The target was a protein-tyrosine-phosphatase from Anolis carolinensis.

Target sequence: HFPCQKIKYCLKNYIIFAEELKSYGVQEIFVLCTRGELSKCRVPNLLAAYQDHGFIVHHHPIPDGEAPDFAQCSVILNELRSSLEYNRKTLIHCYGGLGRSCLIAACLLLQLFDSVSPQQALDSLRDLRGPGAIQTIKQYNYLHDFREILATHMLTEGLIARSISR

Starting minibinder: MSLIEKFKENIIIVDPLTEEEVEELEKNGYINKKNTKIFKLGDRYALMSIFSPDNKILKKLMK

In silico complex, binder last:
Amino acid sequence: HFPCQKIKYCLKNYIIFAEELKSYGVQEIFVLCTRGELSKCRVPNLLAAYQDHGFIVHHHPIPDGEAPDFAQCSVILNELRSSLEYNRKTLIHCYGGLGRSCLIAACLLLQLFDSVSPQQALDSLRDLRGPGAIQTIKQYNYLHDFREILATHMLTEGLIARSISR
Amino acid sequence: MSLIEKFKENIIIVDPLTEEEVEELEKNGYINKKNTKIFKLGDRYALMSIFSPDNKILKKLMK
């Protein structure tokens, strides 16, 4: 309920939502849904609204039910770590609640804390969202293989870099 | 401030839900939980959540 922010006619409730996020002190927003999903939710201008309210917006579309490719995941996680280093309140936002935001948050836990197992990360997100927090077999397997995939990706980039420099 | 305290205080997850999903959460008592808020967003409802102080991993890591 926003007495001073009521929009009475063509309610663009993403403006109200953006104002509420500012009141909570949110500074950075990671948007994982596609522009097609934003249109289907009737918020096609959401990213622009976030930018107009002064949020730092990171748009990293991941198809529903999928996981990011590893280069994309590395970028997302680097940006999230930078936001945390600056102690910025950071929103991870997806569409449909089908596990993309939870997958990214779980991967962040695994990257930040070596003592956290994939199952522990999964359990903590299920405490937050219930059993639907990570719903697809692809997302489940991605999380459980995350550290091995990360190690292989870093080794492969090193081999490629050496090959190019020769 | 420790890295786990920064994570706990700063990471917020938002998922837009259908009306049917919201009704199921209301039926099961998840709306108005201290760590959950809900807002209208387009033709969906944005479920905004923070990590609970009772979260097992966060309790372990903060020790």
């Amino acid at each position: 309920h926003f007495p001073c922010q009521k929009i009475k006619y063509c309610l663009k409730n993403y403006i109200i939502f953006a104002e509420e996020l500012k009141s909570y002190g949110v500074q950075e927003i990671f948007v994982l849904c596609t522009r097609g999903e934003l249109s289907k939710c009737r918020v096609p201008n959401l990213l622009a609204a976030y930018q107009d309210h002064g949020f730092i917006v990171h748009h990293h579309p991941i198809p529903d039910g999928e996981a990011p490719d590893f280069a994309q995941c590395s970028v997302i996680l680097n940006e999230l770590r930078s936001s945390l280093e600056y102690n910025r309140k950071t929103l991870i936002h997806c569409y449909g609640g089908l596990g993309r935001s939870c997958l990214i948050a779980a991967c962040l836990l695994l990257q930040l804390f070596d003592s956290v197992s994939p199952q522990q990360a999964l359990d903590s997100l299920r405490d937050l969202r219930g059993p639907g927090a990570i719903q697809t077999i692809k997302q489940y397997n991605y999380l459980h293989d995350f550290r091995e995939i990360l190690a292989t990706h870093m080794l492969t980039e090193g081999l490629i870099a050496r090959s190019i420099s020769r | 401030m420790s890295l786990i305290e920064k994570f706990k205080e700063n990471i917020i997850i938002v998922d837009p839900l259908t009306e049917e999903e919201v009704e199921e959460l209301e039926k099961n008592g998840y709306i108005n939980k201290k760590n959950t808020k809900i807002f209208k967003l387009g033709d969906r409802y944005a479920l905004m959540s923070i990590f609970s102080p009772d979260n097992k991993i966060l309790k372990k890591l903060m020790k």

All structures and binding effects described here were predicted by computation, not measured.

## Mutant 1: positions 9 and 37

In p.Glu9Ala/p.Lys37Met, the binder's Glu9 had hydrogen-bonded through its backbone to target Lys89, and Lys37 had rested against target Tyr24. The mutant ranked far lower than the starting design. No reliable pose emerged, so neither change could be singled out.

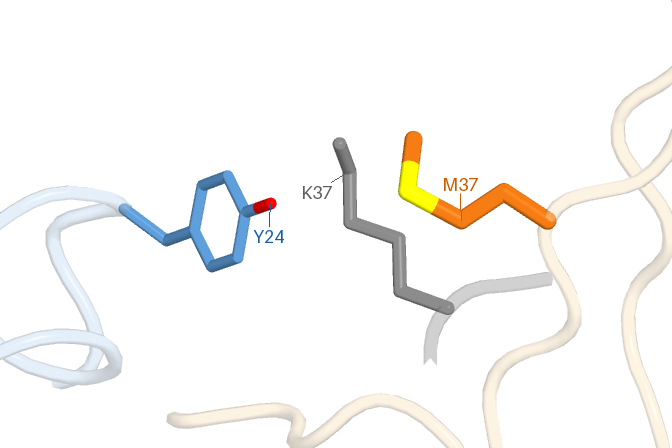
p.Lys37Met overlaid on the earlier pose near Tyr24, with the old side chain gray, the new one orange and target residues blue. Only one of the repeated predictions is pictured each time, with dashes for its possible hydrogen bonds; the description keeps to bonds found in a majority of the models.

## Mutant 2: positions 4 and 47

Before p.Ile4Asn/p.Leu47Met, Ile4 in the binder's first helix touched target Phe113, while Leu47 lay against target Arg129 and hydrogen-bonded to it through the backbone. The mutant badly underperformed in silico. Its placement was too uncertain to reveal why.

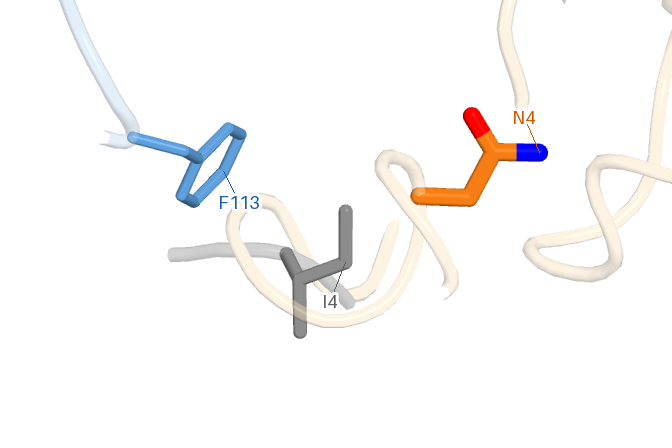
p.Ile4Asn overlaid on the earlier pose beside target Phe113.

## Mutant 3: position 14

The change p.Val14Leu fell in the binder's first strand, where valine contacted target Phe17, Leu91 and His93 and paired its backbone with Ile92 and Cys94. Predicted affinity rose, and this mutant became the incumbent. Leucine kept the same partners, so its extra carbon probably filled the largely hydrophobic site better.

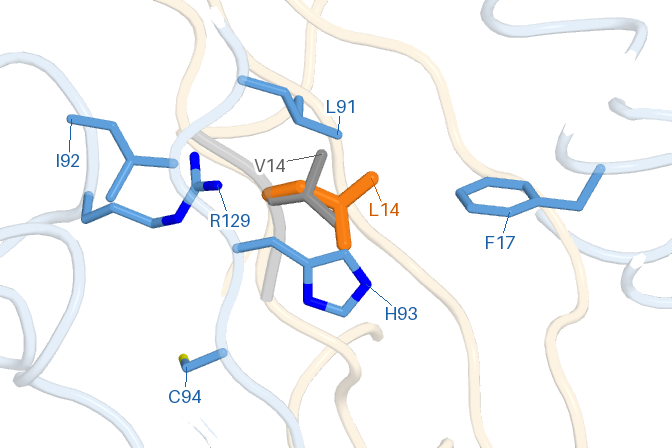
p.Val14Leu among target Phe17, Leu91 and His93.

## Mutant 4: positions 4 and 13

Next came p.Ile4Lys/p.Ile13Tyr. Ile4 had touched target Phe113; Ile13 had nestled against target Ile92, Ser101 and Leu128, with a backbone hydrogen bond to Arg129. The modelled interface deteriorated sharply. Lys4 still reached Phe113, but Tyr13 met target Ala105 and Arg129, the binder shifted, and Leu14 lost its backbone pairing. The ring may have been too bulky.

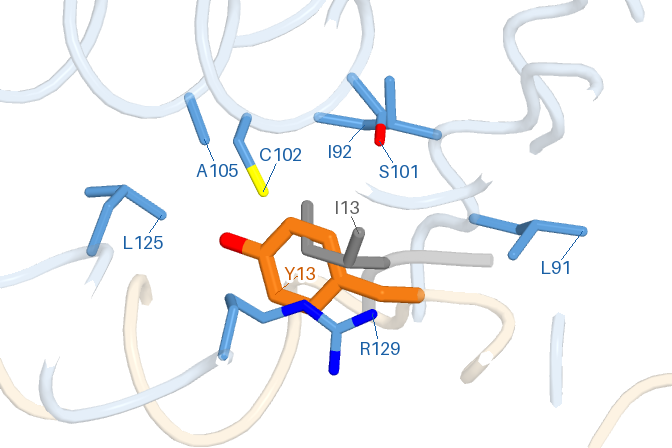
p.Ile13Tyr near target Ile92, Ser101, Ala105 and Arg129.

## Mutant 5: positions 7 and 38

In p.Phe7Leu/p.Ile38Val, the binder's Phe7 had leaned on target Leu108 and Leu109, whereas Ile38 had no consistent partner. The mutant was far inferior by the score and could not be placed reliably. Both changes removed hydrophobic bulk, which could have weakened the interface or the binder's own fold.

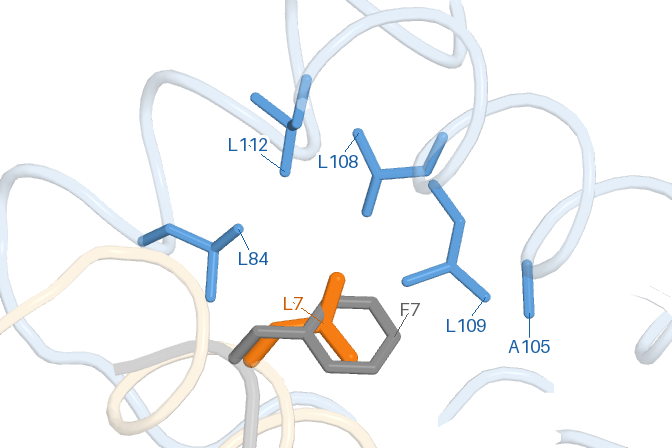
p.Phe7Leu beside target Leu108 and Leu109.

## Mutant 6: positions 17 and 50

The pair p.Leu17Lys/p.Ile50Tyr replaced binder residues that only grazed target Leu98 and Leu128, respectively. The mutant ranked level with the incumbent, which was retained. Both new side chains also stayed at the fringe, presumably leaving little to gain or lose.

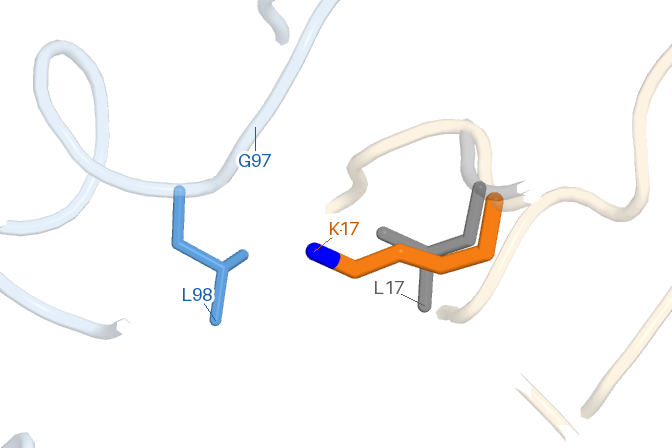
p.Leu17Lys near target Gly97 and Leu98.

## Mutant 7: position 13

Here p.Ile13Tyr stood alone, replacing the isoleucine held by target Ile92, Ser101 and Leu128. Predicted affinity fell steeply. Tyrosine touched Ala105 instead, the backbone bond to Arg129 disappeared, and the pose moved again. This change alone could therefore account for mutant 4, probably by crowding a site suited to a smaller side chain.

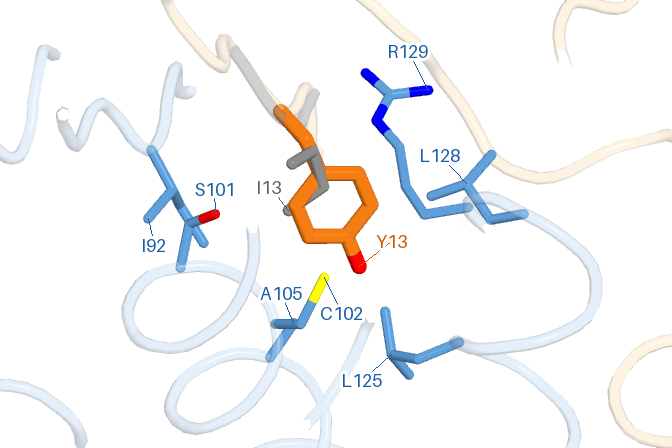
p.Ile13Tyr among target Ile92, Ala105, Leu128 and Arg129.

## Mutant 8: positions 4 and 16

In p.Ile4Lys/p.Pro16Gly, Ile4 had contacted target Phe113, and Pro16, in the binder's first strand, had lain against target His93 and Tyr95. The mutant outperformed the incumbent in silico and replaced it. Lys4 reached both Leu112 and Phe113, while Gly16 only brushed Cys94 and Tyr95. The binder's Leu3 and Lys6 also picked up target Leu84. Better seating of the helix or a more flexible strand may have helped, but neither change was isolated.

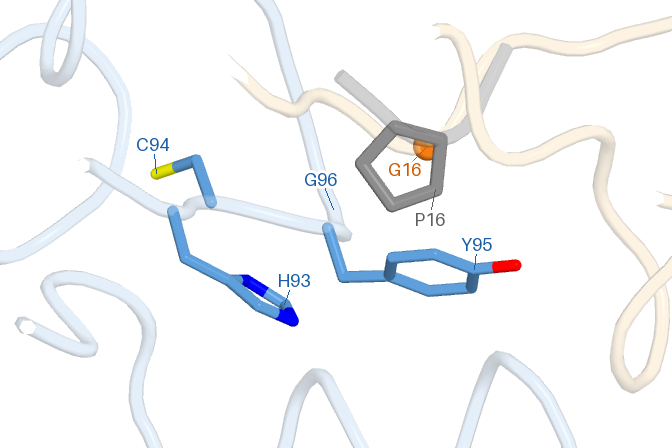
p.Pro16Gly alongside target His93, Cys94 and Tyr95.

## Mutant 9: positions 3 and 13

Before p.Leu3Ile/p.Ile13Tyr, Leu3 touched target Leu84, Glu85 and Leu112, and Ile13 now touched target Ala105, with its backbone bonded to Arg129. The mutant ranked far lower. Ile3 kept its partners and added Arg81; Tyr13 reached Leu125 and Leu128 but lost the bond. Given mutant 7, tyrosine was the likely cause, despite its wider contacts.

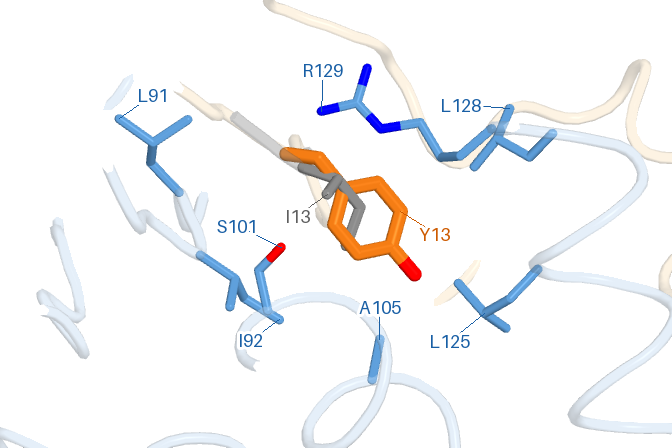
p.Ile13Tyr near target Ala105, Leu125, Leu128 and Arg129.

## Mutant 10: position 14

With p.Leu14Phe, an aromatic ring replaced the leucine lying among target Phe17, Leu91, His93 and Tyr95. The mutant was markedly inferior by the score. Phenylalanine kept those partners and the backbone pairing, so the contacts explained little. Leucine ranked above both valine and phenylalanine, suggesting a site with an optimal size.

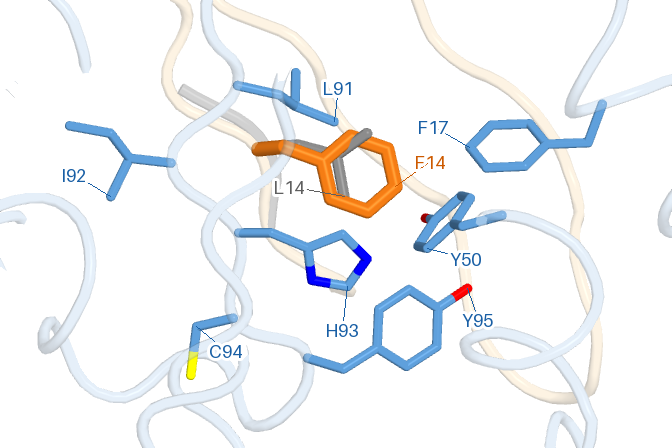
p.Leu14Phe among target Phe17, Leu91, His93 and Tyr95.

## Mutant 11: positions 3 and 50

In p.Leu3Ile/p.Ile50Arg, Leu3 had met target Leu84, Glu85 and Leu112, and the loop residue Ile50 had skimmed target Leu128. Predicted affinity was essentially unchanged, and the incumbent stayed. Ile3 preserved its contacts and Arg50 remained peripheral. Position 3 apparently accepted either branched hydrophobic residue.

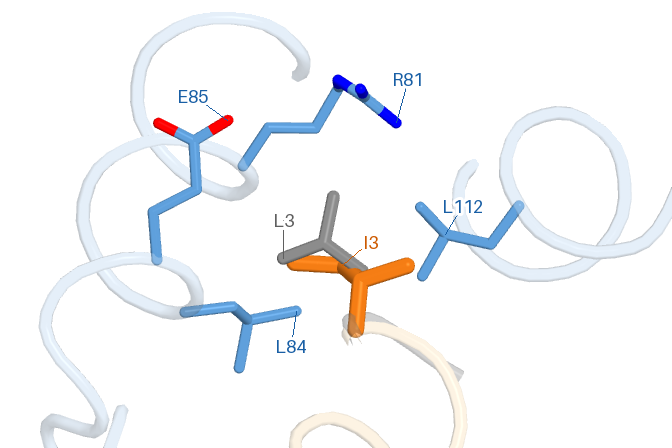
p.Leu3Ile beside target Leu84, Glu85 and Leu112.

## Mutant 12: position 50

On its own, p.Ile50Arg altered the residue that had glanced off target Leu128. The mutant performed on a par with the incumbent in silico and was not kept. Arginine settled against target Tyr24 without evident benefit. Isoleucine, tyrosine and arginine all served here, as expected of an exposed position.

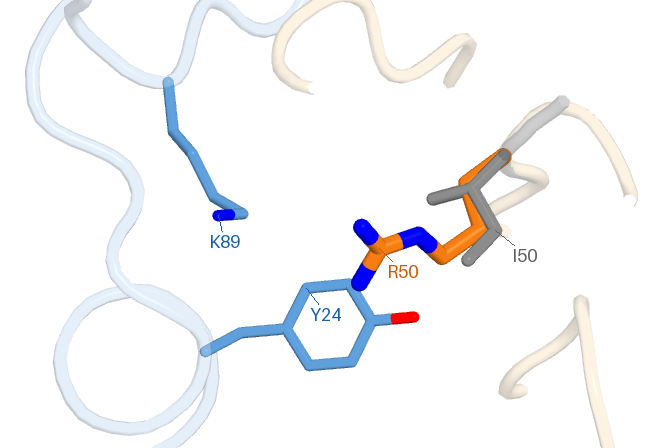
p.Ile50Arg near target Tyr24 and Lys89.

## Mutant 13: position 51

The change p.Phe51Met removed a binder loop ring that rested on target Leu125 and Leu128. The modelled interface deteriorated. Methionine kept Leu125 but traded Leu128 for Leu109, and the binder's Ile11 lost target Thr90 and Ile92. A broad, rigid ring probably covered these leucines better than a flexible chain.

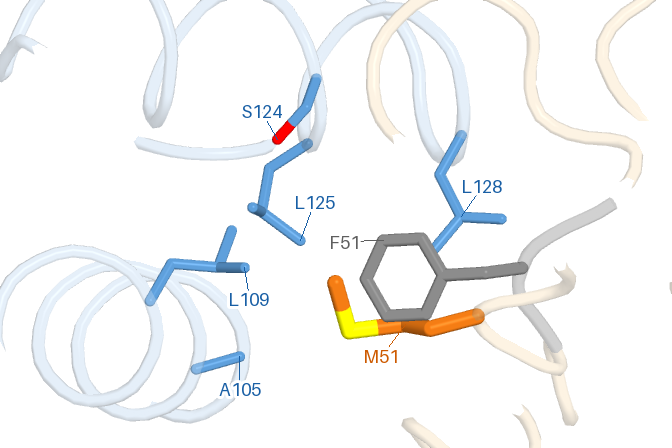
p.Phe51Met among target Leu109, Leu125 and Leu128.

## Mutant 14: position 4

With p.Lys4Tyr, the lysine spanning target Leu112 and Phe113 became aromatic. The ranking hardly moved, so lysine stayed. Tyrosine touched only Phe113, and contacts elsewhere were both gained and lost. The positive charge thus seemed dispensable.

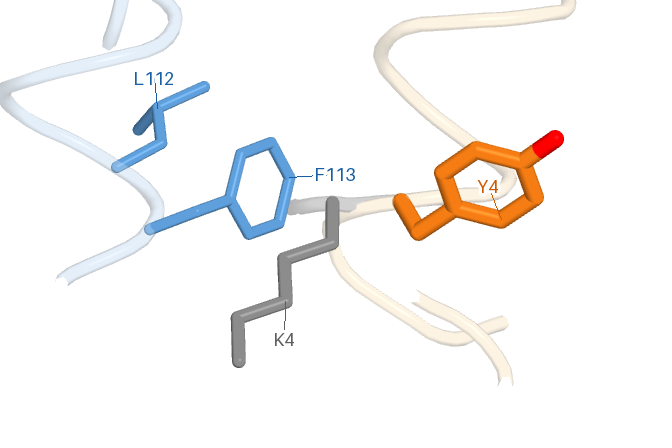
p.Lys4Tyr beside target Leu112 and Phe113.

## Mutant 15: positions 43 and 61

Before p.Asp43Trp/p.Leu61Tyr, the loop residue Asp43 paired its backbone with target Cys41 and formed a salt bridge with Arg42; Leu61, in the last helix, touched target Phe113 and Val116. The mutant underperformed severely in silico and gave no dependable pose. The lost charge or either bulky ring could have been responsible.

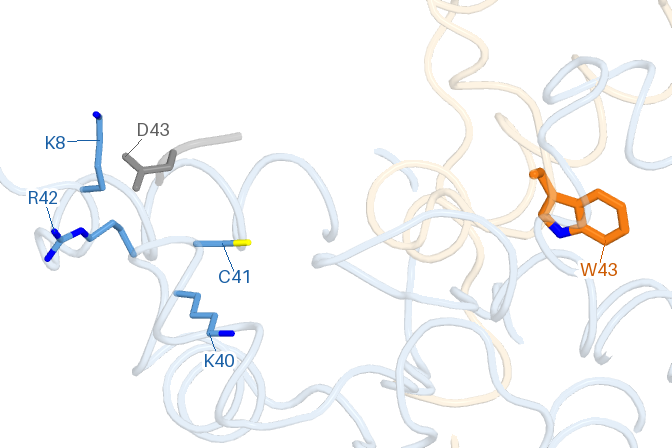
p.Asp43Trp overlaid on the earlier pose near target Cys41 and Arg42.

## Mutant 16: positions 44 and 47

Both changes in p.Arg44Lys/p.Leu47Ile lay in the binder's third strand. Arg44 had contacted target Cys41, Tyr95 and Gly96, hydrogen-bonding to the Gly96 backbone, and Leu47 had bonded through its own backbone to target Arg129. Predicted affinity fell. Lys44 lost Gly96 and formed a backbone bond to Tyr95, while Ile47 touched Arg129 without bonding. Even these conservative changes seemed to disturb the local geometry.

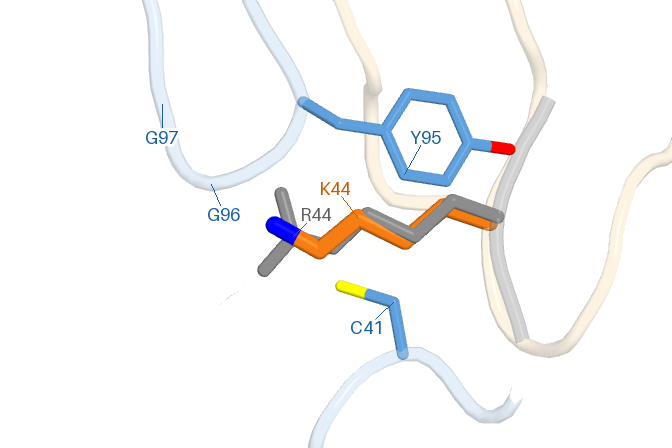
p.Arg44Lys near target Cys41, Tyr95 and Gly96.

## Mutant 17: positions 44 and 55

In p.Arg44Leu/p.Asn55Tyr, Arg44 had the same partners, and Asn55 had only brushed target Ser124, Asp127 and Leu128. The mutant ranked lower. Tyr55 reached target Phe113, and Leu44, like lysine, lost Gly96. Arginine's reach may have mattered, although neither replacement was tested alone and mutant 12 had lost the Gly96 hydrogen bond without penalty.

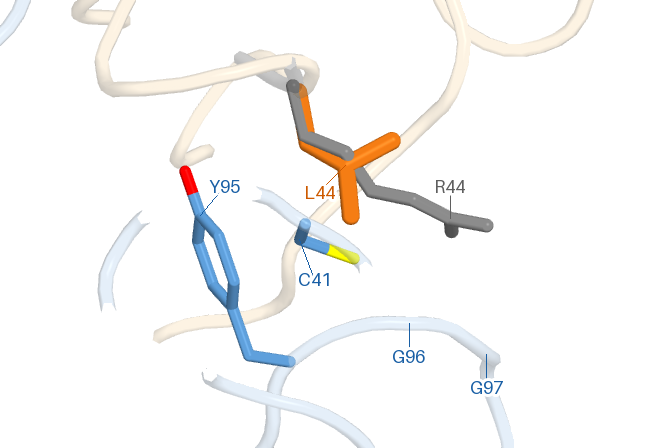
p.Arg44Leu near target Cys41, Tyr95 and Gly96.

## Mutant 18: positions 11 and 43

Before p.Ile11Glu/p.Asp43Asn, the binder's Ile11 sat among target Leu84, Thr90, Ile92 and Leu108, and Asp43 formed its salt bridge with target Arg42. Predicted affinity dropped sharply, with no trustworthy pose. Burying a charge among hydrophobic residues was probably costly, though neutralizing Asp43 may have contributed.

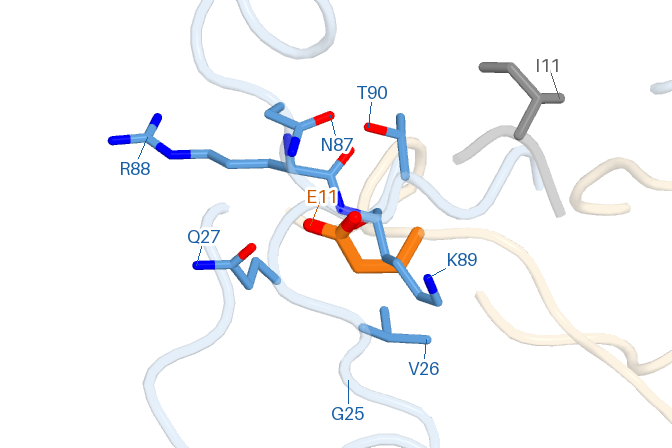
p.Ile11Glu overlaid on the earlier pose near target Arg88, Lys89 and Thr90.

## Mutant 19: positions 4 and 45

In p.Lys4Pro/p.Tyr45Asn, Lys4 had touched target Leu112 and Phe113, while Tyr45 in the third strand had grazed target Tyr95. The mutant was superior by the score and became the incumbent. Pro4 kept Phe113, which the binder's Leu3 now also reached, and Asn45 remained marginal. Proline can suit the first turn of a helix, but the contacts did not reveal which change helped.

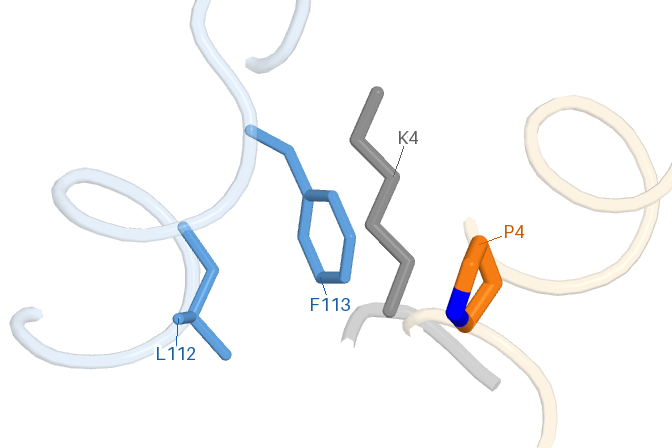
p.Lys4Pro beside target Leu112 and Phe113.

## What the predictions favored

The best design was mutant 19, which carried p.Ile4Pro/p.Val14Leu/p.Pro16Gly/p.Tyr45Asn relative to the start. It ranked far higher than that design and had a confidently modelled interface.

Final sequence: MSLPEKFKENIIILDGLTEEEVEELEKNGYINKKNTKIFKLGDRNALMSIFSPDNKILKKLMK

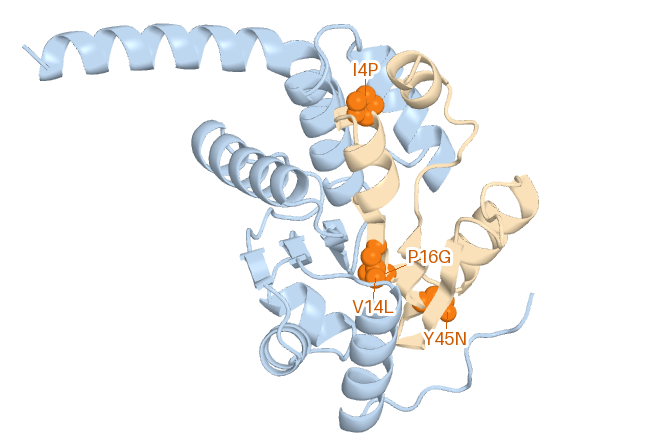
The final complex, with the target pale blue, the binder pale orange and side chains differing from the start as orange spheres.

The predictions favored a binder strand, around residues 10 to 14, pairing with the target's backbone from Thr90 to Cys94. Its side chains were best kept aliphatic: Ile11 against target Leu84 and Ile92, Ile13 against Ile92 and Leu128, and Leu14 against Phe17, Leu91, His93 and Tyr95.

Around that strand, the preferred design placed Phe51 on target Leu125 and Leu128 and, on less direct evidence, Phe7 on Leu108 and Leu109. Asp15 formed a salt bridge with target Arg129 but was never varied. Asp43 and Arg44, near target Cys41, seemed worth keeping, as did Leu47 beside Arg129, though all were changed only in pairs. Binder positions 3, 4, 17 and 50 tolerated some variety, and Pro4, Gly16 and Asn45 were supported only in combination with other changes.

The clearest things to avoid were tyrosine at binder position 13, phenylalanine at 14 and methionine at 51, and probably a charge at 11. Along the paired strand, the predictions favored a close hydrophobic fit over sheer size.